# Nanobody design against an RNA polymerase sigma subunit

The target is RNA polymerase subunit sigma from Deinococcus.

Target sequence: MTSNVMISADSDAALLRTLAGSRMGGASLPTADELGQCVRPFLPVLFALADRAGVADREAAVFAMLDEVQHWCHCWESTGLPARAWVVGMAQKRLRQYQLSNQH

Starting nanobody, numbered sequentially along the chain: QVKLEESGGGLVQAGGSLRLSCAASGSISGLFRTGWFRQAPGKEREFVADITWRFERTYYADSVKGRFTIYRDNYKNTVYLQMNSLKPEDTAVYYCNARKFISFKDYWGQGTQVTVSS

All structures and changes in binding described here come from computation, not from measurement.

Step 1. Phe104→Val, in the binder's CDR3, is predicted to diminish binding. The swap replaces a large aromatic ring with a small branched side chain. Neither the starting nanobody nor the variant can be placed reliably on the target, so contacts cannot explain the loss. The starting sequence remains the working design.

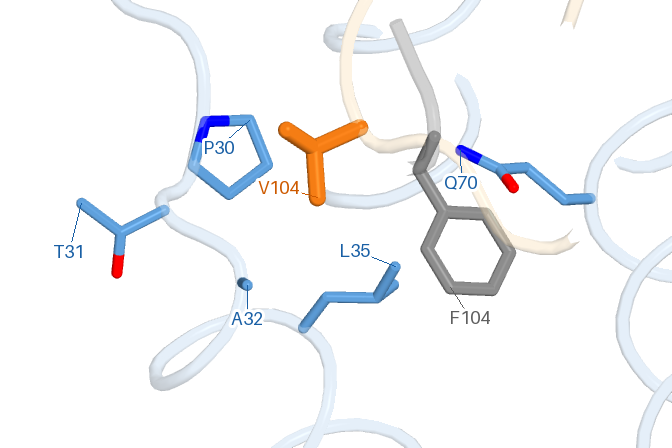
Phe104→Val near target Pro30, Ala32, Leu35 and Gln70, with the old binder laid onto the new pose, the old side chain in gray, the new one in orange and target residues in blue. In every panel, a dashed line is a polar contact in that particular model; the text goes by what most predictions agree on, which may be fewer bonds.

Step 2. Arg99→Leu, also in CDR3, is predicted to boost binding. The nanobody now settles into a well-defined position, with its Leu99 against Ala32 on a target helix. Alanine offers only a methyl group, which suits a nonpolar neighbor and does nothing to offset the charge of an arginine. Removing that charge may be what lets the loop lie against the target. Leu99 enters the working design.

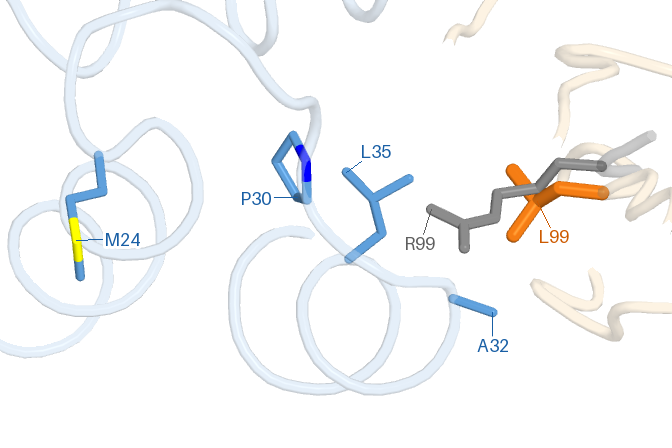
Arg99→Leu, shown with target Met24, Pro30, Ala32 and Leu35.

Step 3. Phe55→Leu and Arg57→Tyr, both in CDR2, leave predicted binding about the same. Binder Phe55 rests on target Phe63 and Ala64, whereas the leucine touches Ala64, Asp67, Glu68 and Arg94 and makes a backbone hydrogen bond to Asp67. Binder Tyr57 replaces the arginine's salt bridge to target Glu68 with a hydrogen bond and stays against His71.

Elsewhere, binder Thr52 and the backbone of Arg54 gain hydrogen bonds to target Asp67, while binder Phe32 and Asp106 lose touch with target Asp67 and Ala32, respectively. The gains and losses may cancel. Neither swap is kept.

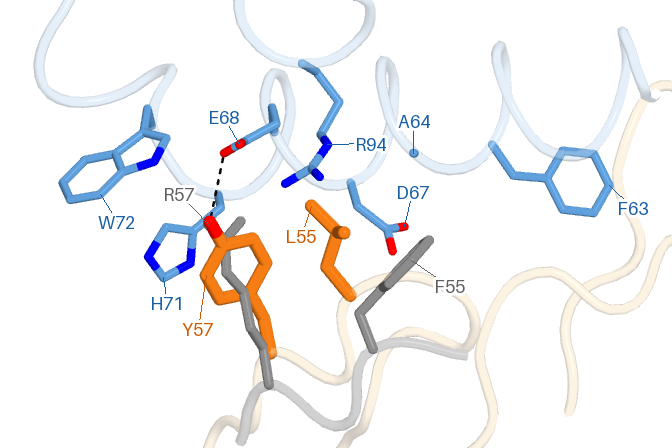
Phe55→Leu and Arg57→Tyr, shown with target Phe63, Ala64, Asp67, Glu68, His71 and Arg94.

Step 4. With Arg54→Ser in CDR2, the modelled interaction gets weaker. In the working design, the arginine lies along target Ala60 and Phe63, and the serine variant has no dependable placement. Since both target residues are nonpolar, the arginine probably contributes through its hydrocarbon stem, which serine is too short to replace. The binder retains Arg54.

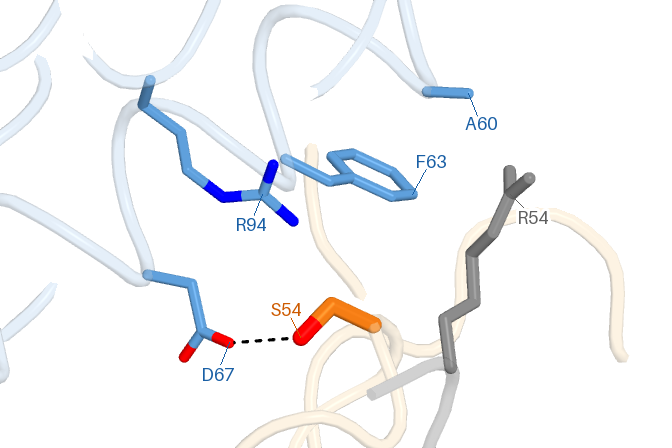
Arg54→Ser, shown with target Ala60, Phe63, Asp67 and Arg94.

Step 5. Tyr59→Leu, in CDR2, brings a large predicted loss. The tyrosine sits against target Leu29 and His71 and also hydrogen-bonds to that histidine. Leucine is hydrophobic but has neither the flat ring nor the hydroxyl, and the complex becomes uncertain with it. Either feature could be the important one, as this swap removes both. Tyr59 stays in the working design.

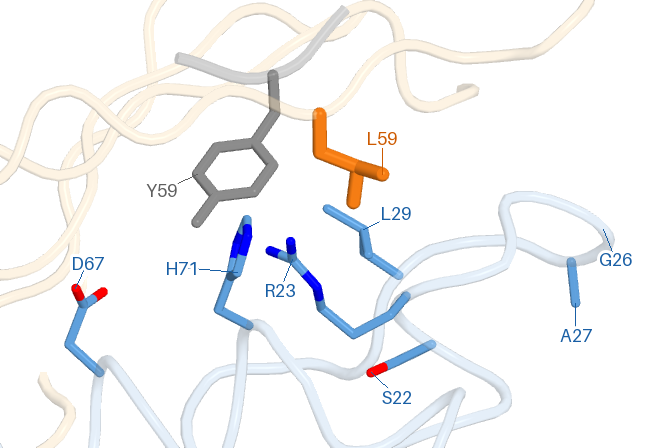
Tyr59→Leu, shown with target residues including Gly26, Ala27, Leu29 and His71.

Step 6. The pairing of Arg54→Leu in CDR2 with Leu99→Val in CDR3 underperforms in silico. Beforehand, binder Arg54 meets target Ala60 and Phe63, and binder Leu99 meets target Ala32. Afterward, no contacts can be assigned with confidence. Both replacements are nonpolar but shorter, so lost reach is a plausible cause at either site. Both swaps are dropped.

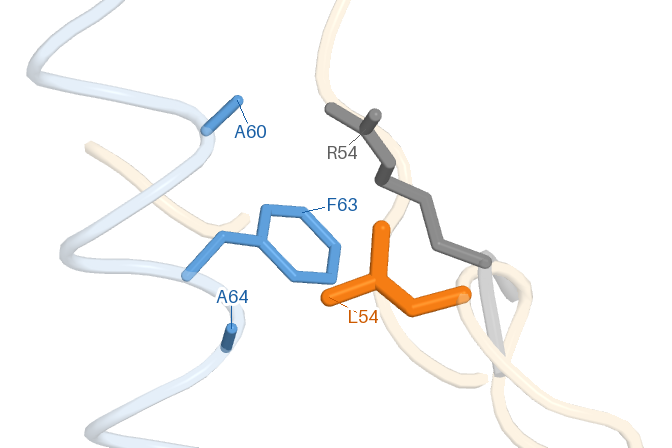
Arg54→Leu near target Ala60, Phe63 and Ala64, with the variant laid onto the earlier design's pose.

Step 7. Gly30→Ala in CDR1, together with Arg57→Gln in CDR2, is predicted to diminish binding sharply. The glycine only grazes target Phe63, while the arginine forms a salt bridge with target Glu68 and leans on His71. The variant's position on the target is unresolved. Neutral glutamine cannot keep the charge pair, and alanine may restrict a backbone shape that glycine allows, but the effects cannot be separated. The working design is unchanged.

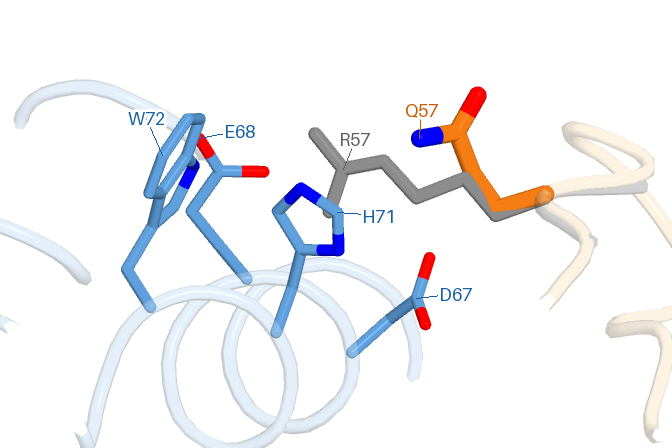
Arg57→Gln near target Asp67, Glu68, His71 and Trp72, with the variant superimposed on the earlier pose.

Step 8. Arg54→Gln and Arg57→Ser make the modelled interaction much weaker. CDR2 gives up both the arginine lying on target Ala60 and Phe63 and the one paired with target Glu68, and no clear binding arrangement remains. The shorter, neutral polar side chains probably cover this helix less well, although the loss cannot be assigned to either alone. Neither is carried forward.

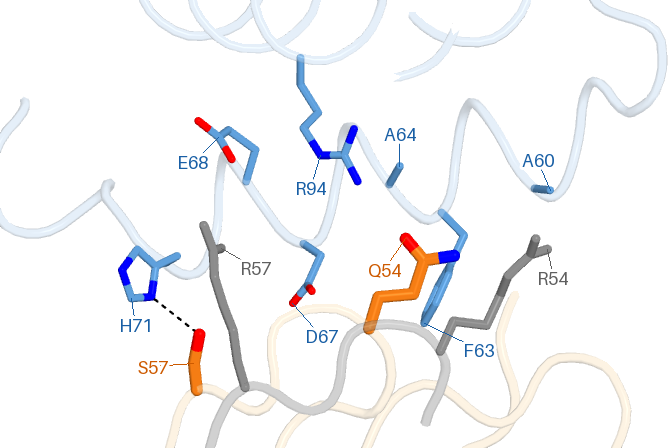
Arg54→Gln and Arg57→Ser, shown with target Ala60, Phe63, Asp67, Glu68 and His71.

Step 9. Combining Arg57→Glu in CDR2 with Phe104→His in CDR3 gives a large predicted loss. In the working design, binder Phe104 occupies a mostly nonpolar patch formed by target Leu35, Gly36, Arg40, Leu43 and Leu66, which the more polar histidine may suit poorly. The glutamate would also bring a negative charge toward target Glu68, the arginine's former partner. Both explanations are inferences, because the variant cannot be placed reliably. The pair is discarded.

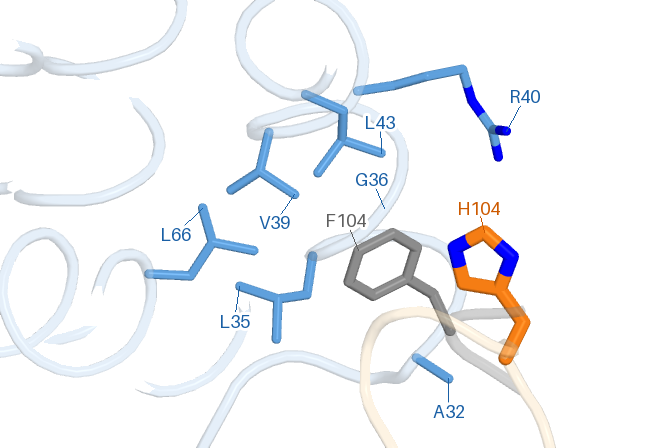
Phe104→His, shown with target Leu35, Gly36, Val39, Arg40, Leu43 and Leu66.

Step 10. Leu31→Ala, in CDR1, underperforms by a wide margin in silico. The leucine makes only glancing contact with target Phe63, yet trimming it leaves the nanobody without a settled position. So little contact does not explain so large a loss. The side chain's bulk may instead support the shape of the binder's own loops. The working design keeps Leu31.

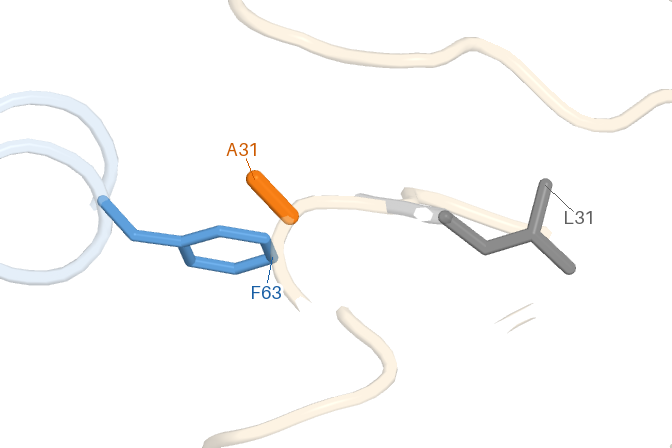
Leu31→Ala near target Phe63, with the variant laid onto the earlier design's pose.

Step 11. Arg54→Glu and Phe55→Leu, neighbors in CDR2, yield a predicted gain. The glutamate keeps the arginine's contacts with target Ala60 and Phe63 and adds Ala64, which suggests that a positive charge is unnecessary here and that a hydrocarbon stem can serve with either charge at its tip. The leucine leaves target Phe63, stays on Ala64 and reaches Asp67 and Arg94. Binder Thr52 also gains a hydrogen bond to target Asp67.

Phe55→Leu was part of the neutral pair in step 3, but neither swap has been made alone, so the credit belongs to the combination. Both join the working design.

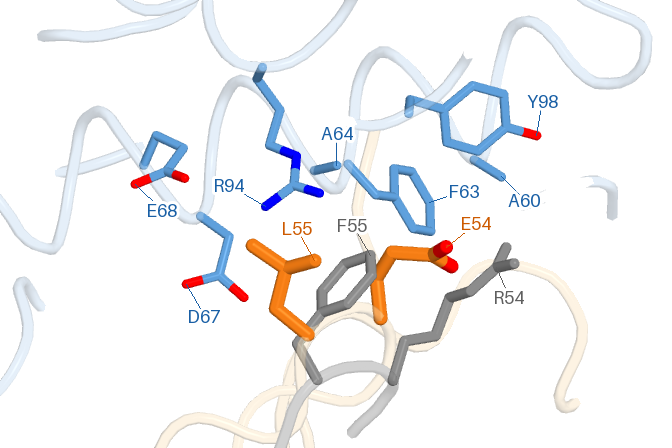
Arg54→Glu and Phe55→Leu, shown with target Ala60, Phe63, Ala64, Asp67 and Arg94.

Step 12. With Trp53→Met and Arg57→Tyr in CDR2, the modelled interaction holds roughly level. Neither tryptophan nor methionine at binder position 53 touches the target consistently. Binder Arg57 by now forms salt bridges with target Asp67 and Glu68. Tyrosine lies against both, hydrogen-bonds to Glu68 and preserves the contact with target His71, so a long hydrogen-bond donor seems able to stand in for the charge.

Binder Leu55 gains a backbone hydrogen bond to target Asp67, while binder Phe101 and Phe104 part from target Val62 and Leu43, respectively. The swaps are not adopted.

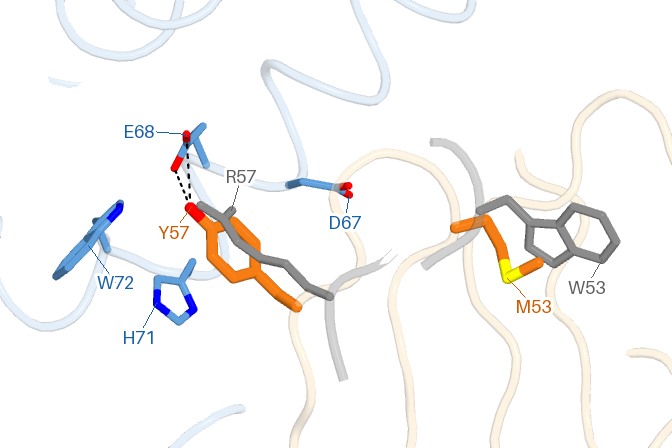
Trp53→Met and Arg57→Tyr, shown with target Asp67, Glu68, His71 and Trp72.

Step 13. Glu54→Tyr in CDR2 and Phe104→Trp in CDR3 are predicted to diminish binding greatly. The glutamate lies on target Ala60, Phe63 and Ala64, and the phenylalanine on target Leu35, Gly36 and Leu43. With larger side chains at both sites, no trustworthy complex emerges. Either ring could crowd a helix surface that the binder already approaches closely. Both swaps are rejected.

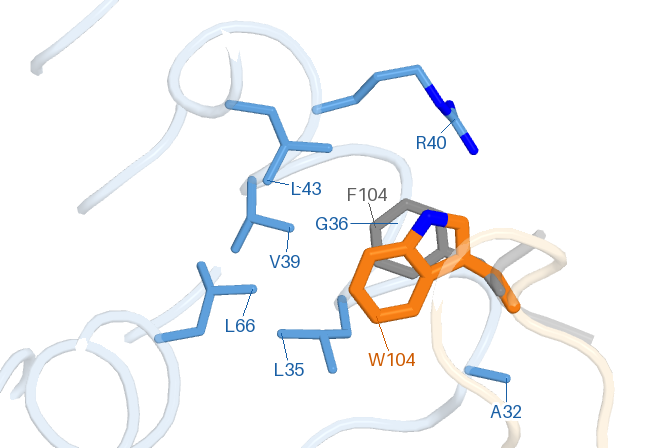
Phe104→Trp, shown with target Leu35, Gly36, Val39, Arg40 and Leu43.

Step 14. Glu56→Gly, in CDR2, makes no appreciable difference to predicted binding. The glutamate has no lasting contact with the target, and the glycine just brushes target Asp67. Binder Leu99 picks up a contact with target Leu35, without evident benefit. The acidic side chain appears to matter little to the interface, and the working design keeps Glu56.

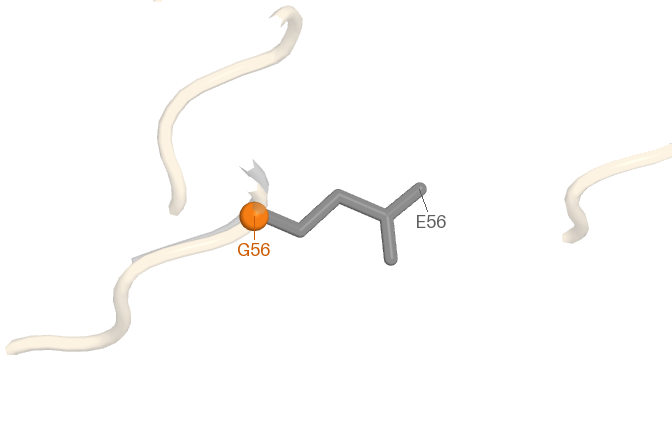
Glu56→Gly, with no target residue close enough to be drawn.

Step 15. Arg57→Asp, in CDR2, makes the modelled interaction far weaker. The arginine pairs with target Asp67 and Glu68 and rests on His71, whereas the aspartate variant finds no convincing placement. A short acidic side chain would lose that reach and face like charges. This single swap ties the loss to binder position 57, and it suggests that the swaps there contributed to the losses in steps 7 to 9. Arg57 is retained.

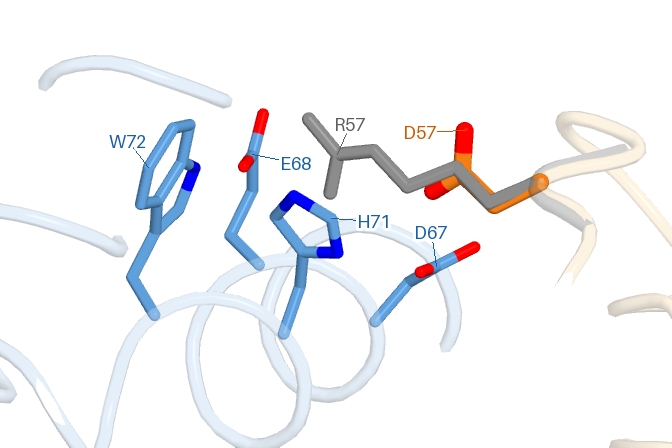
Arg57→Asp near target Asp67, Glu68, His71 and Trp72, with the variant overlaid on the earlier pose.

Step 16. Leu31→Phe, in CDR1, performs on a par with the working design in silico. Like the leucine, the phenylalanine only skims target Phe63. Set beside the alanine in step 10, this suggests that the position needs hydrophobic bulk but tolerates different shapes. The swap is not carried forward.

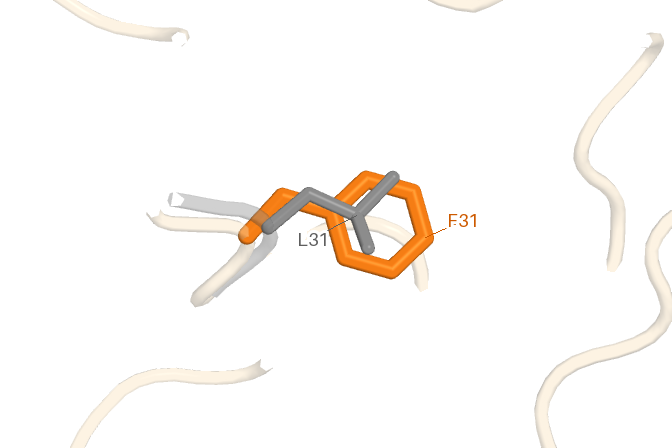
Leu31→Phe, with no target residue near enough to appear.

Step 17. Phe101→Leu, in CDR3, outperforms the working design in silico. The phenylalanine touches target Leu43, Val62, Phe63 and Leu66, while the leucine touches only Phe63. Binder Phe104 gains contact with target Val39, and binder Glu54 loses its contact with target Phe63. These contacts do not readily explain a gain, though the smaller residue may let CDR3 settle more comfortably against the helices. Leu101 becomes part of the working design.

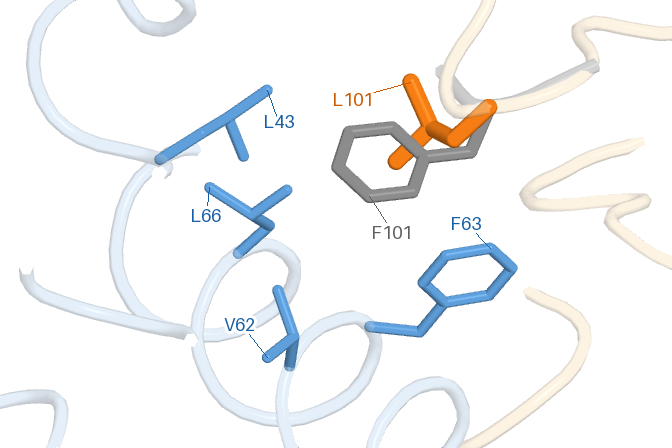
Phe101→Leu, shown with target Leu43, Val62, Phe63 and Leu66.

Step 18. Glu56→Gly, now made in the binder carrying Leu101, again leaves predicted binding essentially unchanged. Neither residue holds a steady contact with the target. As in step 14, removing the charge and freeing the backbone at this CDR2 position seems to have little net effect. Glu56 stays.

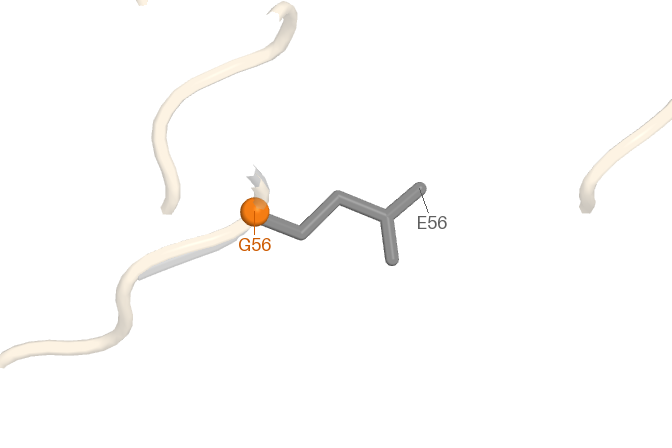
Glu56→Gly, with no target residue within drawing distance.

Step 19. Leu31→Ile in CDR1 and Asp50→Tyr in CDR2 are predicted to boost binding. Isoleucine preserves the leucine's bulk and its faint contact with target Phe63. The aspartate touches target Leu29, while the tyrosine reaches both Leu29 and Met24 in the same target loop. The binder's framework joins in, with Phe37 meeting target Met24 and Phe47 meeting target Met24 and Leu29.

Binder Phe47 gives up target Ser28, and binder Tyr59 no longer rests against target His71, though their hydrogen bond remains. Replacing a charge with an aromatic ring plausibly completes a hydrophobic cluster around the loop, but the tyrosine's effect is not isolated from the isoleucine's. Both swaps are kept.

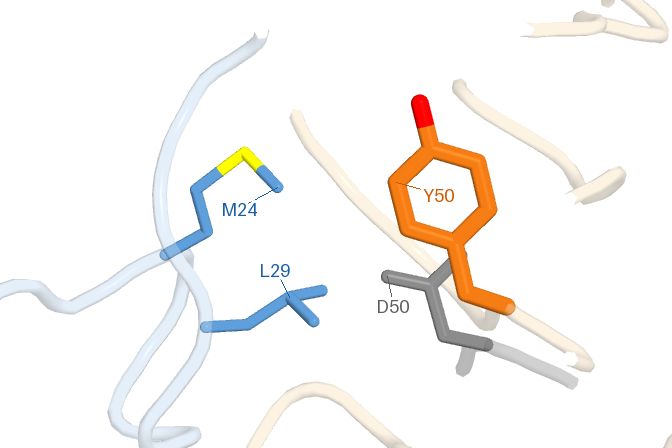
Asp50→Tyr, shown with target Met24 and Leu29.

The best design overall carries Leu31→Ile, Asp50→Tyr, Arg54→Glu, Phe55→Leu, Arg99→Leu and Phe101→Leu. It far outperforms the starting nanobody in silico, and its interface is predicted with confidence.

Final sequence: QVKLEESGGGLVQAGGSLRLSCAASGSISGIFRTGWFRQAPGKEREFVAYITWELERTYYADSVKGRFTIYRDNYKNTVYLQMNSLKPEDTAVYYCNALKLISFKDYWGQGTQVTVSS

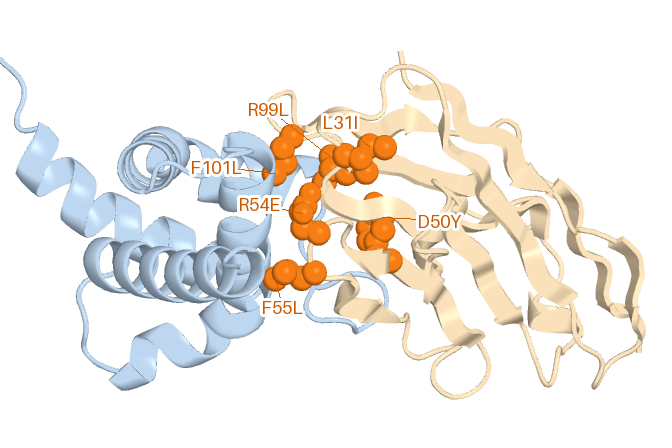
The whole final complex, with the target in pale blue, the binder in pale orange and the side chains that differ from the start as orange spheres.

Against this target, the predictions favor well-fitted nonpolar side chains on the hydrophobic faces of the helices. In CDR3, that means Leu99 on target Ala32, Leu101 on target Phe63, Ile102 on target Phe47, and Phe104 among target Leu35, Gly36, Val39, Arg40 and Leu43. Binder Phe32 adds cover over target Leu35, Phe63 and Leu66. The target loop bearing Met24 and Leu29 is best matched by aromatic residues, here binder Phe37, Phe47, Tyr50 and Tyr59. Binder position 31 appears to need a bulky hydrophobic residue despite making little contact.

On the polar part of the site, the predictions favor a long hydrogen-bond donor at binder position 57, facing target Asp67 and Glu68. Arginine serves, and tyrosine does about as well in paired swaps. Binder Tyr59, Thr52 and Arg33 supply hydrogen bonds to target His71, Asp67 and Gln70, respectively, while binder Glu54 and Leu55 are the preferred pair beside target Ala60 and Ala64. Binder positions 53 and 56 seem tolerant of the swaps tried.

The predictions argue against arginine at binder position 99, an acidic residue at 57, and shrinking position 31 to alanine, 54 to serine, 59 to leucine or 104 to valine. Glutamine or serine at 57 and histidine or tryptophan at 104 also look unfavorable, although that evidence comes only from paired swaps.